# Side-chain recognition between a minibinder and SigJ

Target, RNA polymerase sigma factor SigJ from Nesterenkonia: MTAELLDIDSERPRLLGLAYQMLGTVADAEDAVQEAVSRFYALPEQERATVHRPGAWLMRTTGRVALDVLKPAHRKRELYVGEWLPEPIPGRGEELDDASPESYAVLQTEVSYGLMVVLERLSPAERAVFVLRESFGLGFSEISEVVLRSPGACRQLASEARKKIQAGKATRGSEEDGHTDLVRAFAQACATGDIAELTRLLDPSVELRSDGGGIVSAARRPVITAENVAKMLVGLRQKFPEAGVELVTLAGGEQGALFRLGEEVGGLLACGVVEGAIEQVWIMRNPEKLRLWQ

Starting minibinder, 79 residues: MTEKLKKLYKKFDKKFGEEDADTDEEKLEVAKKFVKENSGMSEEEVEKVAEFFVNFLKENANLPEDELLKKFYKKVDSL

Modelled complex:
Amino acid sequence: MTAELLDIDSERPRLLGLAYQMLGTVADAEDAVQEAVSRFYALPEQERATVHRPGAWLMRTTGRVALDVLKPAHRKRELYVGEWLPEPIPGRGEELDDASPESYAVLQTEVSYGLMVVLERLSPAERAVFVLRESFGLGFSEISEVVLRSPGACRQLASEARKKIQAGKATRGSEEDGHTDLVRAFAQACATGDIAELTRLLDPSVELRSDGGGIVSAARRPVITAENVAKMLVGLRQKFPEAGVELVTLAGGEQGALFRLGEEVGGLLACGVVEGAIEQVWIMRNPEKLRLWQ
Amino acid sequence: MTEKLKKLYKKFDKKFGEEDADTDEEKLEVAKKFVKENSGMSEEEVEKVAEFFVNFLKENANLPEDELLKKFYKKVDSL
Repeated sequence: MTAELLDIDSERPRLLGLAYQMLGTVADAEDAVQEAVSRFYALPEQERATVHRPGAWLMRTTGRVALDVLKPAHRKRELYVGEWLPEPIPGRGEELDDASPESYAVLQTEVSYGLMVVLERLSPAERAVFVLRESFGLGFSEISEVVLRSPGACRQLASEARKKIQAGKATRGSEEDGHTDLVRAFAQACATGDIAELTRLLDPSVELRSDGGGIVSAARRPVITAENVAKMLVGLRQKFPEAGVELVTLAGGEQGALFRLGEEVGGLLACGVVEGAIEQVWIMRNPEKLRLWQ
Repeated sequence: MTEKLKKLYKKFDKKFGEEDADTDEEKLEVAKKFVKENSGMSEEEVEKVAEFFVNFLKENANLPEDELLKKFYKKVDSL
């Protein structure tokens, strides 16, 4: 095996992690990494031989490819049926206990689901700058070459992204006090259809978003208030009274709830907790974004 | 003055990207230091130019680099 092949294989998990944080799904991340690798081998042999650090070259190129995907994604999101949510990724604990670790063991990320949701609110340039800086440690001169913004503009974009991340609700995941206990209680209340308990655990102004991808039924708009969210969750329970519920770990280390009908995964619920109350509920029901959980 | 601001801004942008400044106060402090060290301007002029540079970036950082610079030149030319 040549040194080039060894270096690319060893870098793939980080490249996938970068692309996932920028694009929000594994499928799009895999496509971006494949494109970056294709561009590396499309270089003339003399030029390719001058690339002393193929991993660094691939990281910058993956970032550029992902950024280009993000720009058209504004138009894709306008055509998407209902709410679009990032693909939830199993945590390391799930890998140790799951039957099929090989397919997602290659993708390494420790970003909480709440942070992934907030990243969707950033401009493409803000998201690229934030991810490259905060997750991968690039300097702003290097980031400037990826995002094609001046170094000063990159500094400013990072500042704006950080403000939005810090102001964003429920991005801390497992580091938020009481998150695990609240999710456990919430999952139990969902499983039993206990509307009073659901209402107690939810912040009065809670927002629920559900992504069915146009493939399965899901709310087309956010559901707002504890009363409306609790009623919706009870209604979902009534539609699937035999669904099993199990706690699972997400990539950021936080707990979520996996809903099964028999052996089929029907959905995944994640929560954003702020100051002891659930302020955000995210339900993934799009089968294309649940493949890693099957 | 116009051409001086244009040349100064290009050097400022690169230097600002190299500095570790996140808060609005830190950003303005970096800009004031840069303008003072790279111009012969009075303290009053330094503060005004530094504020102009930082505010311009704050309003326009989402532009591609070439469009950002073109917009800066147009704004300076209208002064």

The site centred on a target helix running from P151 to K163 and the loop before it, L148 to S150. It offered small residues at G152 and A153, polar ones at Q156 and S159, and positive charges at R149, R155, R162 and K163.

All structures and binding effects described here were computed, and none was tested by experiment. Each round began from the reference, the best design up to that point, which at first was the starting minibinder.

## The end of the binder's first helix and its acidic loop

Round 1 introduced F16Y and E18D, and owing to this pair the complex was predicted to weaken. Y16 still lay against target G152 and R155 and added hydrogen bonds to R155 and Q156, while D18 bonded to target S141, where E18 had only grazed R155. Binder L57 lost its contact with target A153, but the contacts did not clearly explain the decline. Neither substitution was kept.

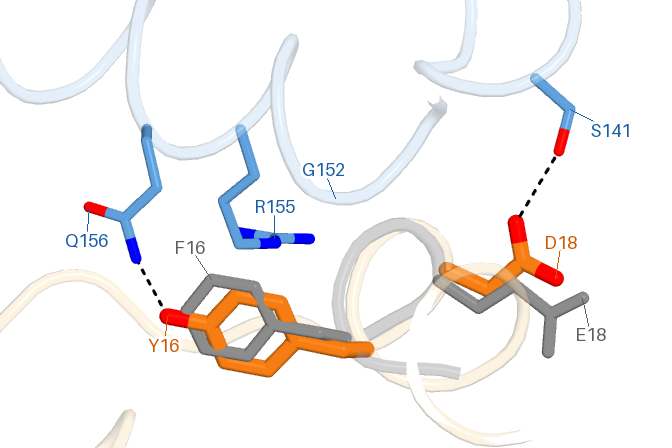
F16Y and E18D beside target S141, G152, R155 and Q156, with old side chains gray, new ones orange and target residues blue. The close-ups each come from a single predicted structure, whose polar contacts are dashed; the description keeps to bonds found in a majority of the models.

In round 2, the interaction made by the D13F and G17L variant lost much of its predicted strength against the reference, and no reliable binding mode emerged. Binder D13 had hydrogen-bonded to target S150 and the backbone of G152. Aspartate suits the exposed amides at the start of a helix, which phenylalanine cannot satisfy, although leucine in place of glycine may also have crowded the site.

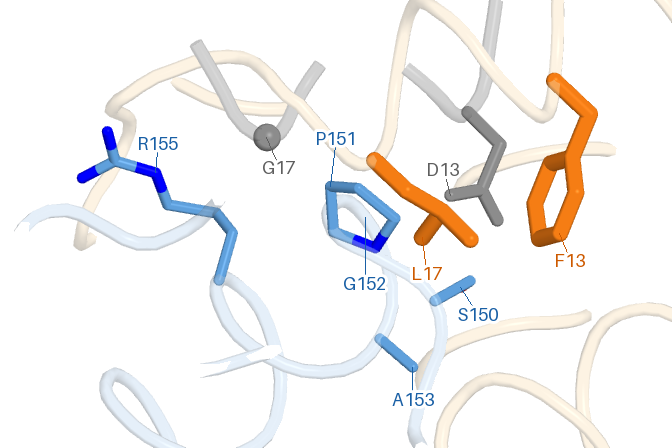
D13F and G17L, overlaid on the reference pose, near target S150, P151, G152 and R155.

Round 3 paired F16Y with D22W, which together appeared to disfavor modelled binding strongly and left the binder's position uncertain. Binder D22 had formed a salt bridge with target R162, and tryptophan had no charge with which to replace it.

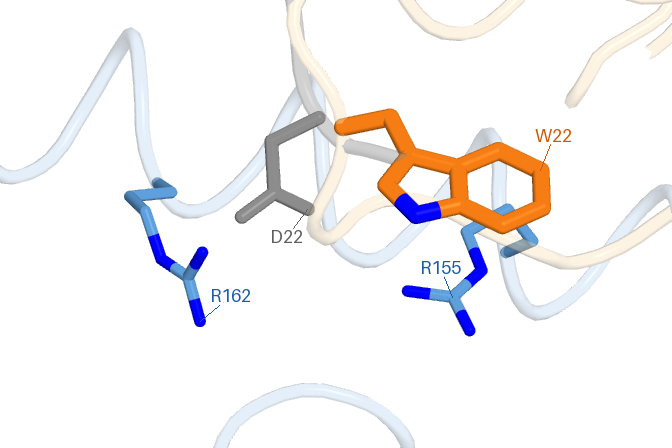
D22W, overlaid on the reference pose, with target R155 and R162.

Assessing D22W with A61L in round 4 suggested far poorer predicted binding, again without a settled placement. Binder A61 had nestled among target A153, Q156 and L157, where leucine may have been too large. Its recurrence made D22W a suspect too, although it was never tested alone.

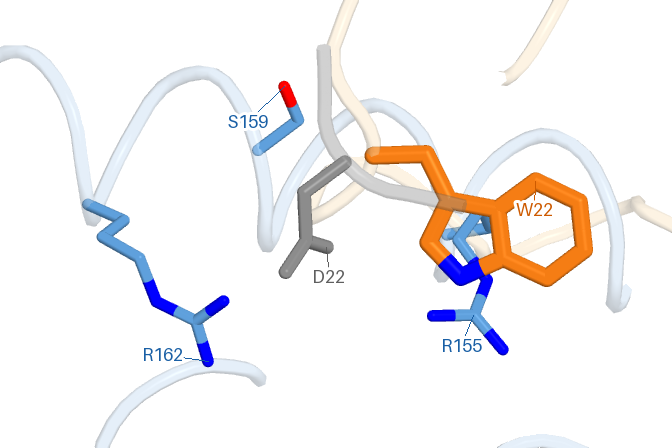
D22W, placed on the reference pose, beside target R155, S159 and R162.

In round 5 the binder was altered by D13H and A61G. Its predicted grip was greatly loosened, and no dependable complex resulted. Histidine removed the carboxylate that had met target S150 and G152, while glycine removed the methyl group that had rested near target A153 and L157. Either loss could have mattered.

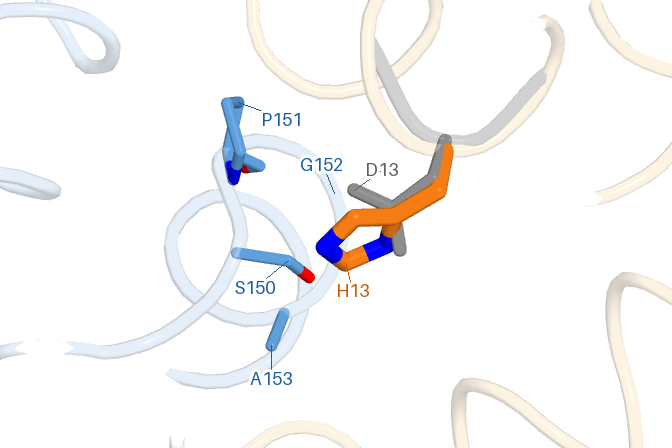
D13H, placed on the reference pose, at target S150, P151, G152 and A153.

## Along the target helix and its flanks

Round 6 tested D24W alone, and with it the complex was expected to weaken. D24, on the binder's second helix, had formed a salt bridge with target K163, whereas W24 found no lasting partner. Binder D22, L57 and K58 also lost contacts, suggesting that the charge pair helped to seat the wider interface.

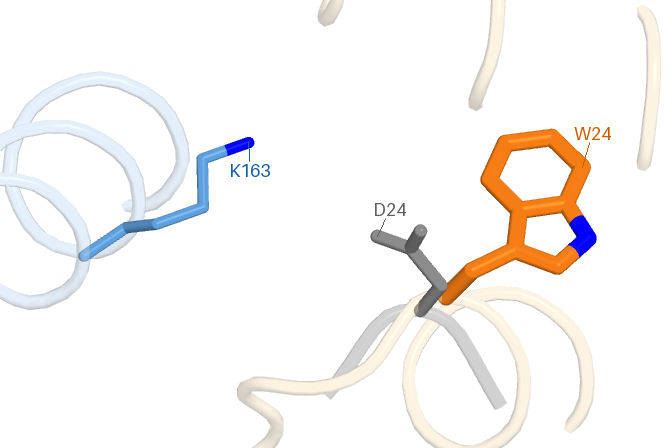
D24W beside target K163.

The round 7 variant, carrying D13G, A21L, K58D and N62Q, fell far below the reference in computed strength and could not be placed reliably. Binder K58 had leaned on target Q156 close to the like charge of K163, N62 had made a backbone hydrogen bond with target R149, and A21 had been marginal. Any relief from reversing the charge at 58 was presumably outweighed, perhaps by the loss of D13.

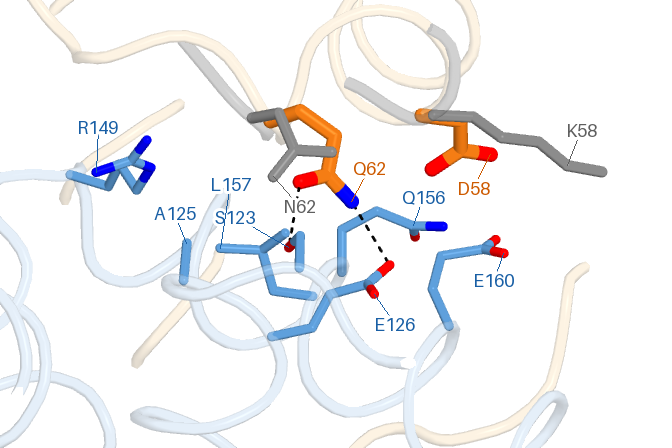
N62Q and K58D among target S123, E126, R149, Q156, L157 and E160.

Taken together in round 8, E19W, K58Y, L63V and P64W appeared to disfavor predicted binding heavily. W19 preserved a backbone hydrogen bond with target R155, V63 stayed peripheral, and W64 settled against target L148 and R149. Y58 exchanged packing on target Q156 for a hydrogen bond to E160. However, binder D22 and D24 lost their bonds to target S159 and K163, which may have cost more than the new contacts supplied.

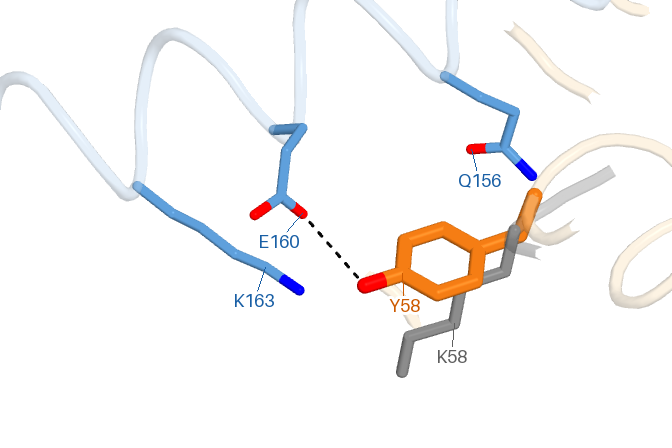
K58Y with target Q156, E160 and K163.

Evaluating D13M, K14T, F16Y and G17A in round 9 pointed to much poorer modelled binding, with no well-defined orientation. These positions on the binder's first helix had faced the region of target P151 and G152. Methionine could not reproduce the hydrogen bonding of aspartate, though its share of the loss could not be separated.

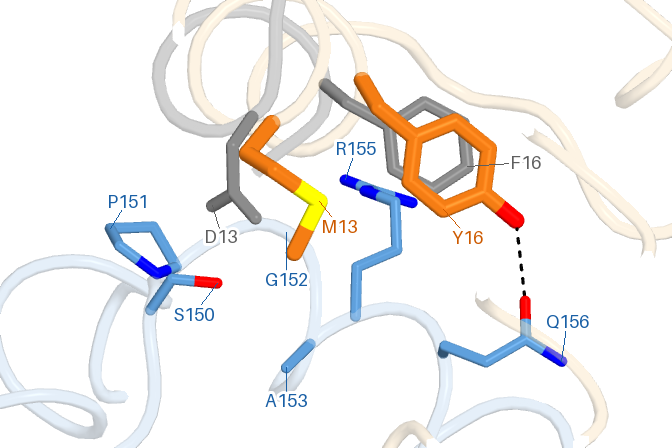
D13M and F16Y near target S150, P151, G152, R155 and Q156.

Round 10 changed the binder by G17M, A21K, K58Y and N62A. Its computed hold slackened sharply, and its placement became uncertain. Binder G17 had sat close to target F140, P151, G152 and R155, so methionine may have lacked room, while K21 put a positive charge near R155. The starting design remained the reference.

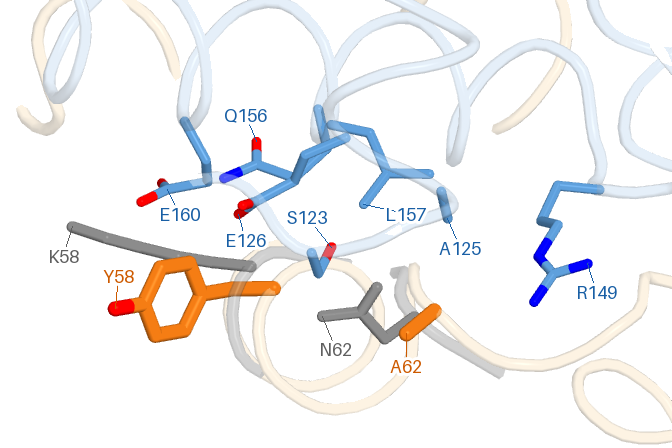
N62A and K58Y among target S123, E126, R149, Q156, L157 and E160.

Round 11 made the single substitution K27F, and owing to it the complex was predicted to strengthen. K27, on the binder's second helix, had hydrogen-bonded to target Q156 and S159, whereas F27 lay against both and against R155. The ring probably offered a broad packing surface while removing a positive charge from an already basic neighbourhood. This variant became the reference.

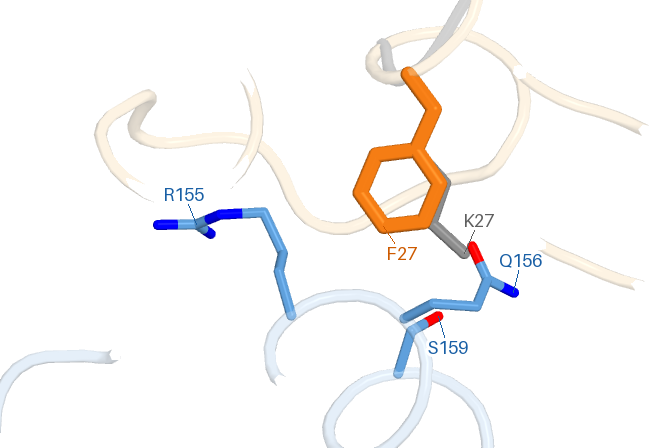
K27F with target R155, Q156 and S159.

## The binder loops facing target R149 and R155

In round 12, the interaction made by the A21V and P64L variant gained predicted strength over the reference. V21 retained the backbone hydrogen bond that A21 had by then formed with target R155. L64 rested against target L148 and R149, which proline had only brushed. This added nonpolar contact was a plausible cause, although neither substitution was isolated, and both were carried forward.

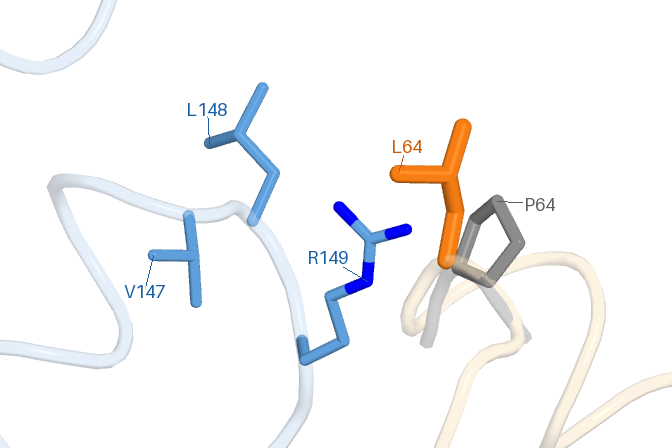
P64L beside target V147, L148 and R149.

As a set, F16L, D22Q, L57F and N62E in round 13 appeared to favor modelled binding, and all entered the reference. E62 kept the backbone hydrogen bond with target R149, gained a hydrogen bond to S123 and packed against L157, despite the nearby negative charge of target E126. L16 and F57 both stayed on target G152 but released R155 and A153, respectively.

Q22 gave up target S159 and R162 for a backbone hydrogen bond with R155. Around it, binder G17 bonded to the backbone of target S141, binder D20 paired with target R133, and binder T23 gained a backbone bond with R155 as E19 lost one. The benefit may have come from this reseating of the loop as a whole.

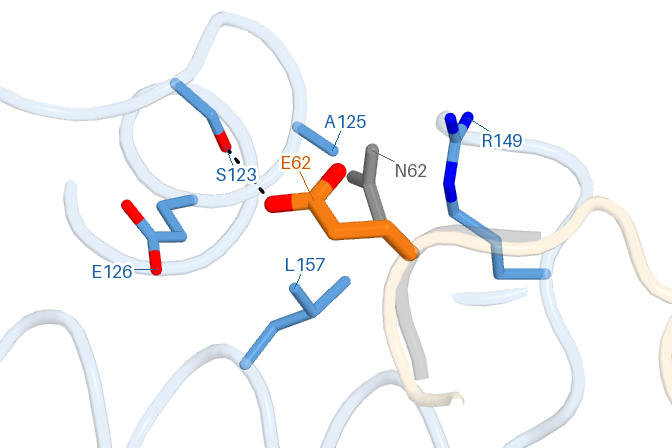
N62E among target S123, A125, E126, R149 and L157.

Assessment of V21D and E62Y in round 14 suggested far poorer predicted binding, with no trustworthy arrangement of the partners. Tyrosine may have been too bulky for the space E62 had occupied between target S123 and L157. Aspartate at 21 might also have disturbed the binder loop that held target R155.

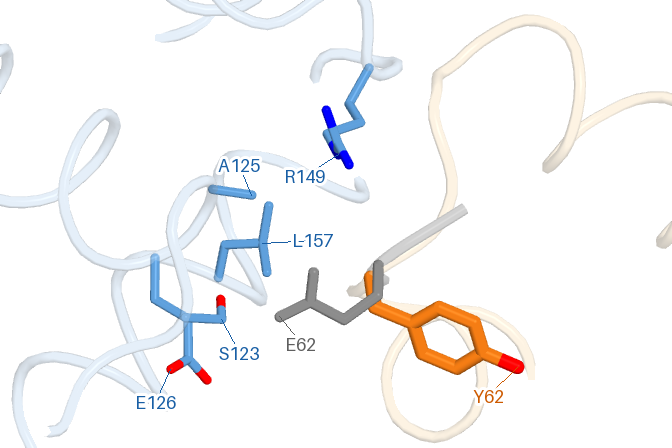
E62Y, superimposed on the reference pose, with target S123, A125, E126, R149 and L157.

In round 15 the binder received F27Y and L64E, and its predicted grip became much looser. Y27 still lay on target R155, but E64 only skimmed target K71, L148 and R149, giving up the packing of leucine. Binder G17, Q22 and T23 also lost their backbone hydrogen bonds to the target. Either the added hydroxyl or the new charge could have unsettled the interface.

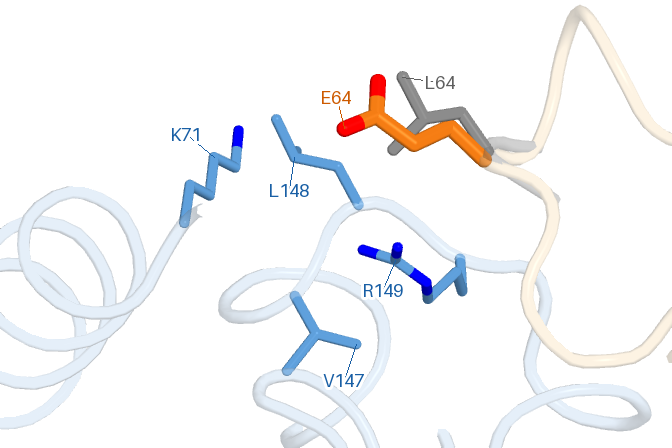
L64E near target K71, V147, L148 and R149.

Round 16 combined F57H, A61V, E62F and L64E, and with these the complex was expected to weaken severely. No clear binding geometry remained to show why. Polar side chains had replaced the nonpolar ones that met target G152 and L148, while bulkier groups had been added next to target L157.

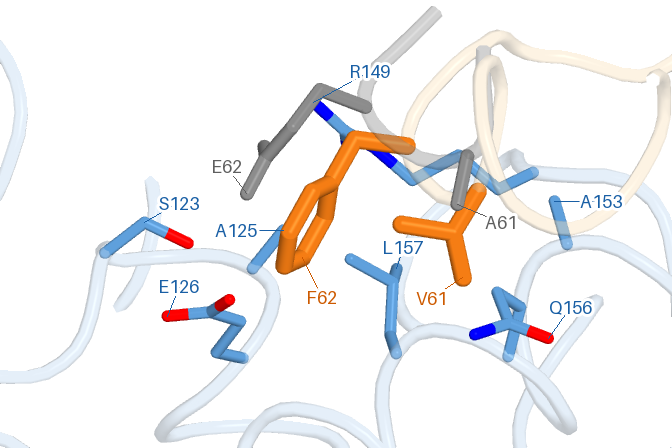
E62F and A61V, superimposed on the reference pose, near target S123, E126, R149, A153, Q156 and L157.

The round 17 variant, with G17N, D20E, L63E and L64D, lost a great deal of computed strength and had no assured position. The first two substitutions changed the residues bonded to target S141 and R133, and the others put acids in place of leucines near target R149. Opposite charge was apparently not enough to offset what had been disturbed.

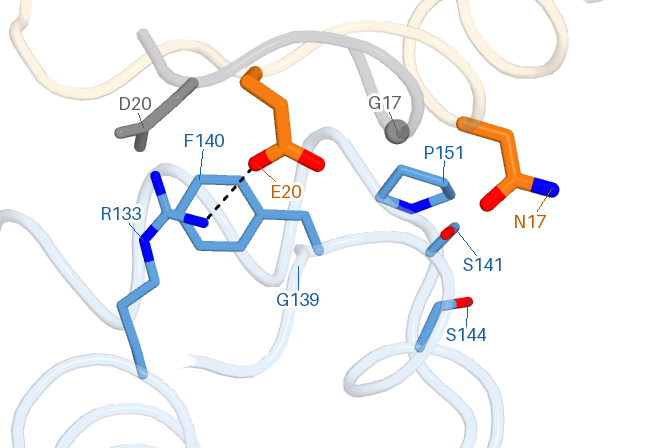
G17N and D20E with target R133, F140, S141, S144 and P151.

## The interface as a whole

The best design was that of round 13, which carried F16L, A21V, D22Q, K27F, L57F, N62E and P64L. It was predicted to bind far better than the start, through a confidently modelled interface.

Final sequence: MTEKLKKLYKKFDKKLGEEDVQTDEEFLEVAKKFVKENSGMSEEEVEKVAEFFVNFFKENAELLEDELLKKFYKKVDSL

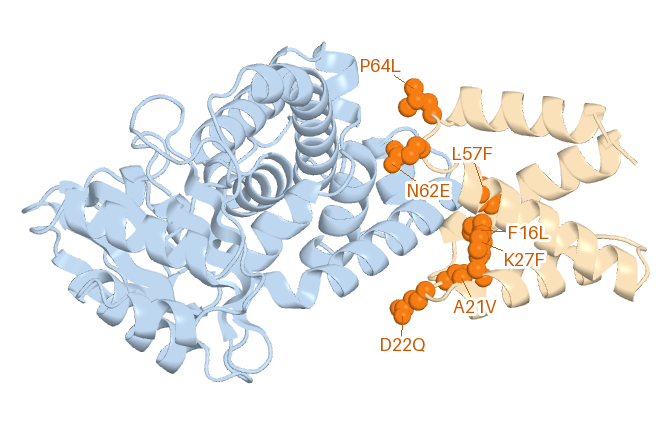
The whole final complex, with the target pale blue, the binder pale orange and side chains that differ from the start as orange spheres.

The predictions favored a binder with aspartates in specific places: D13 at target S150 and G152, D20 at target R133, and D24 at target R155, S159 and K163. They also favored nonpolar packing, with F27 on target R155, L16 and F57 on target G152, and L64 on target L148 and R149. Binder residues 21 to 23 held R155 through backbone hydrogen bonds, while E62 reached target S123 and E65 paired with the backbone of target L148. Only the preferences at 24 and 27 rested on single substitutions.

Every variant that replaced binder D13, G17 or A61, or put an acid at 64, was predicted to bind far worse, although each carried other changes too. The modelled results therefore argued for keeping D13, leaving 17 and 61 as glycine and alanine, and avoiding tryptophan at 22 or 24 and aromatic rings at 62. Basic as the site was, they favored well-placed carboxylates beside nonpolar contacts over a general increase in negative charge.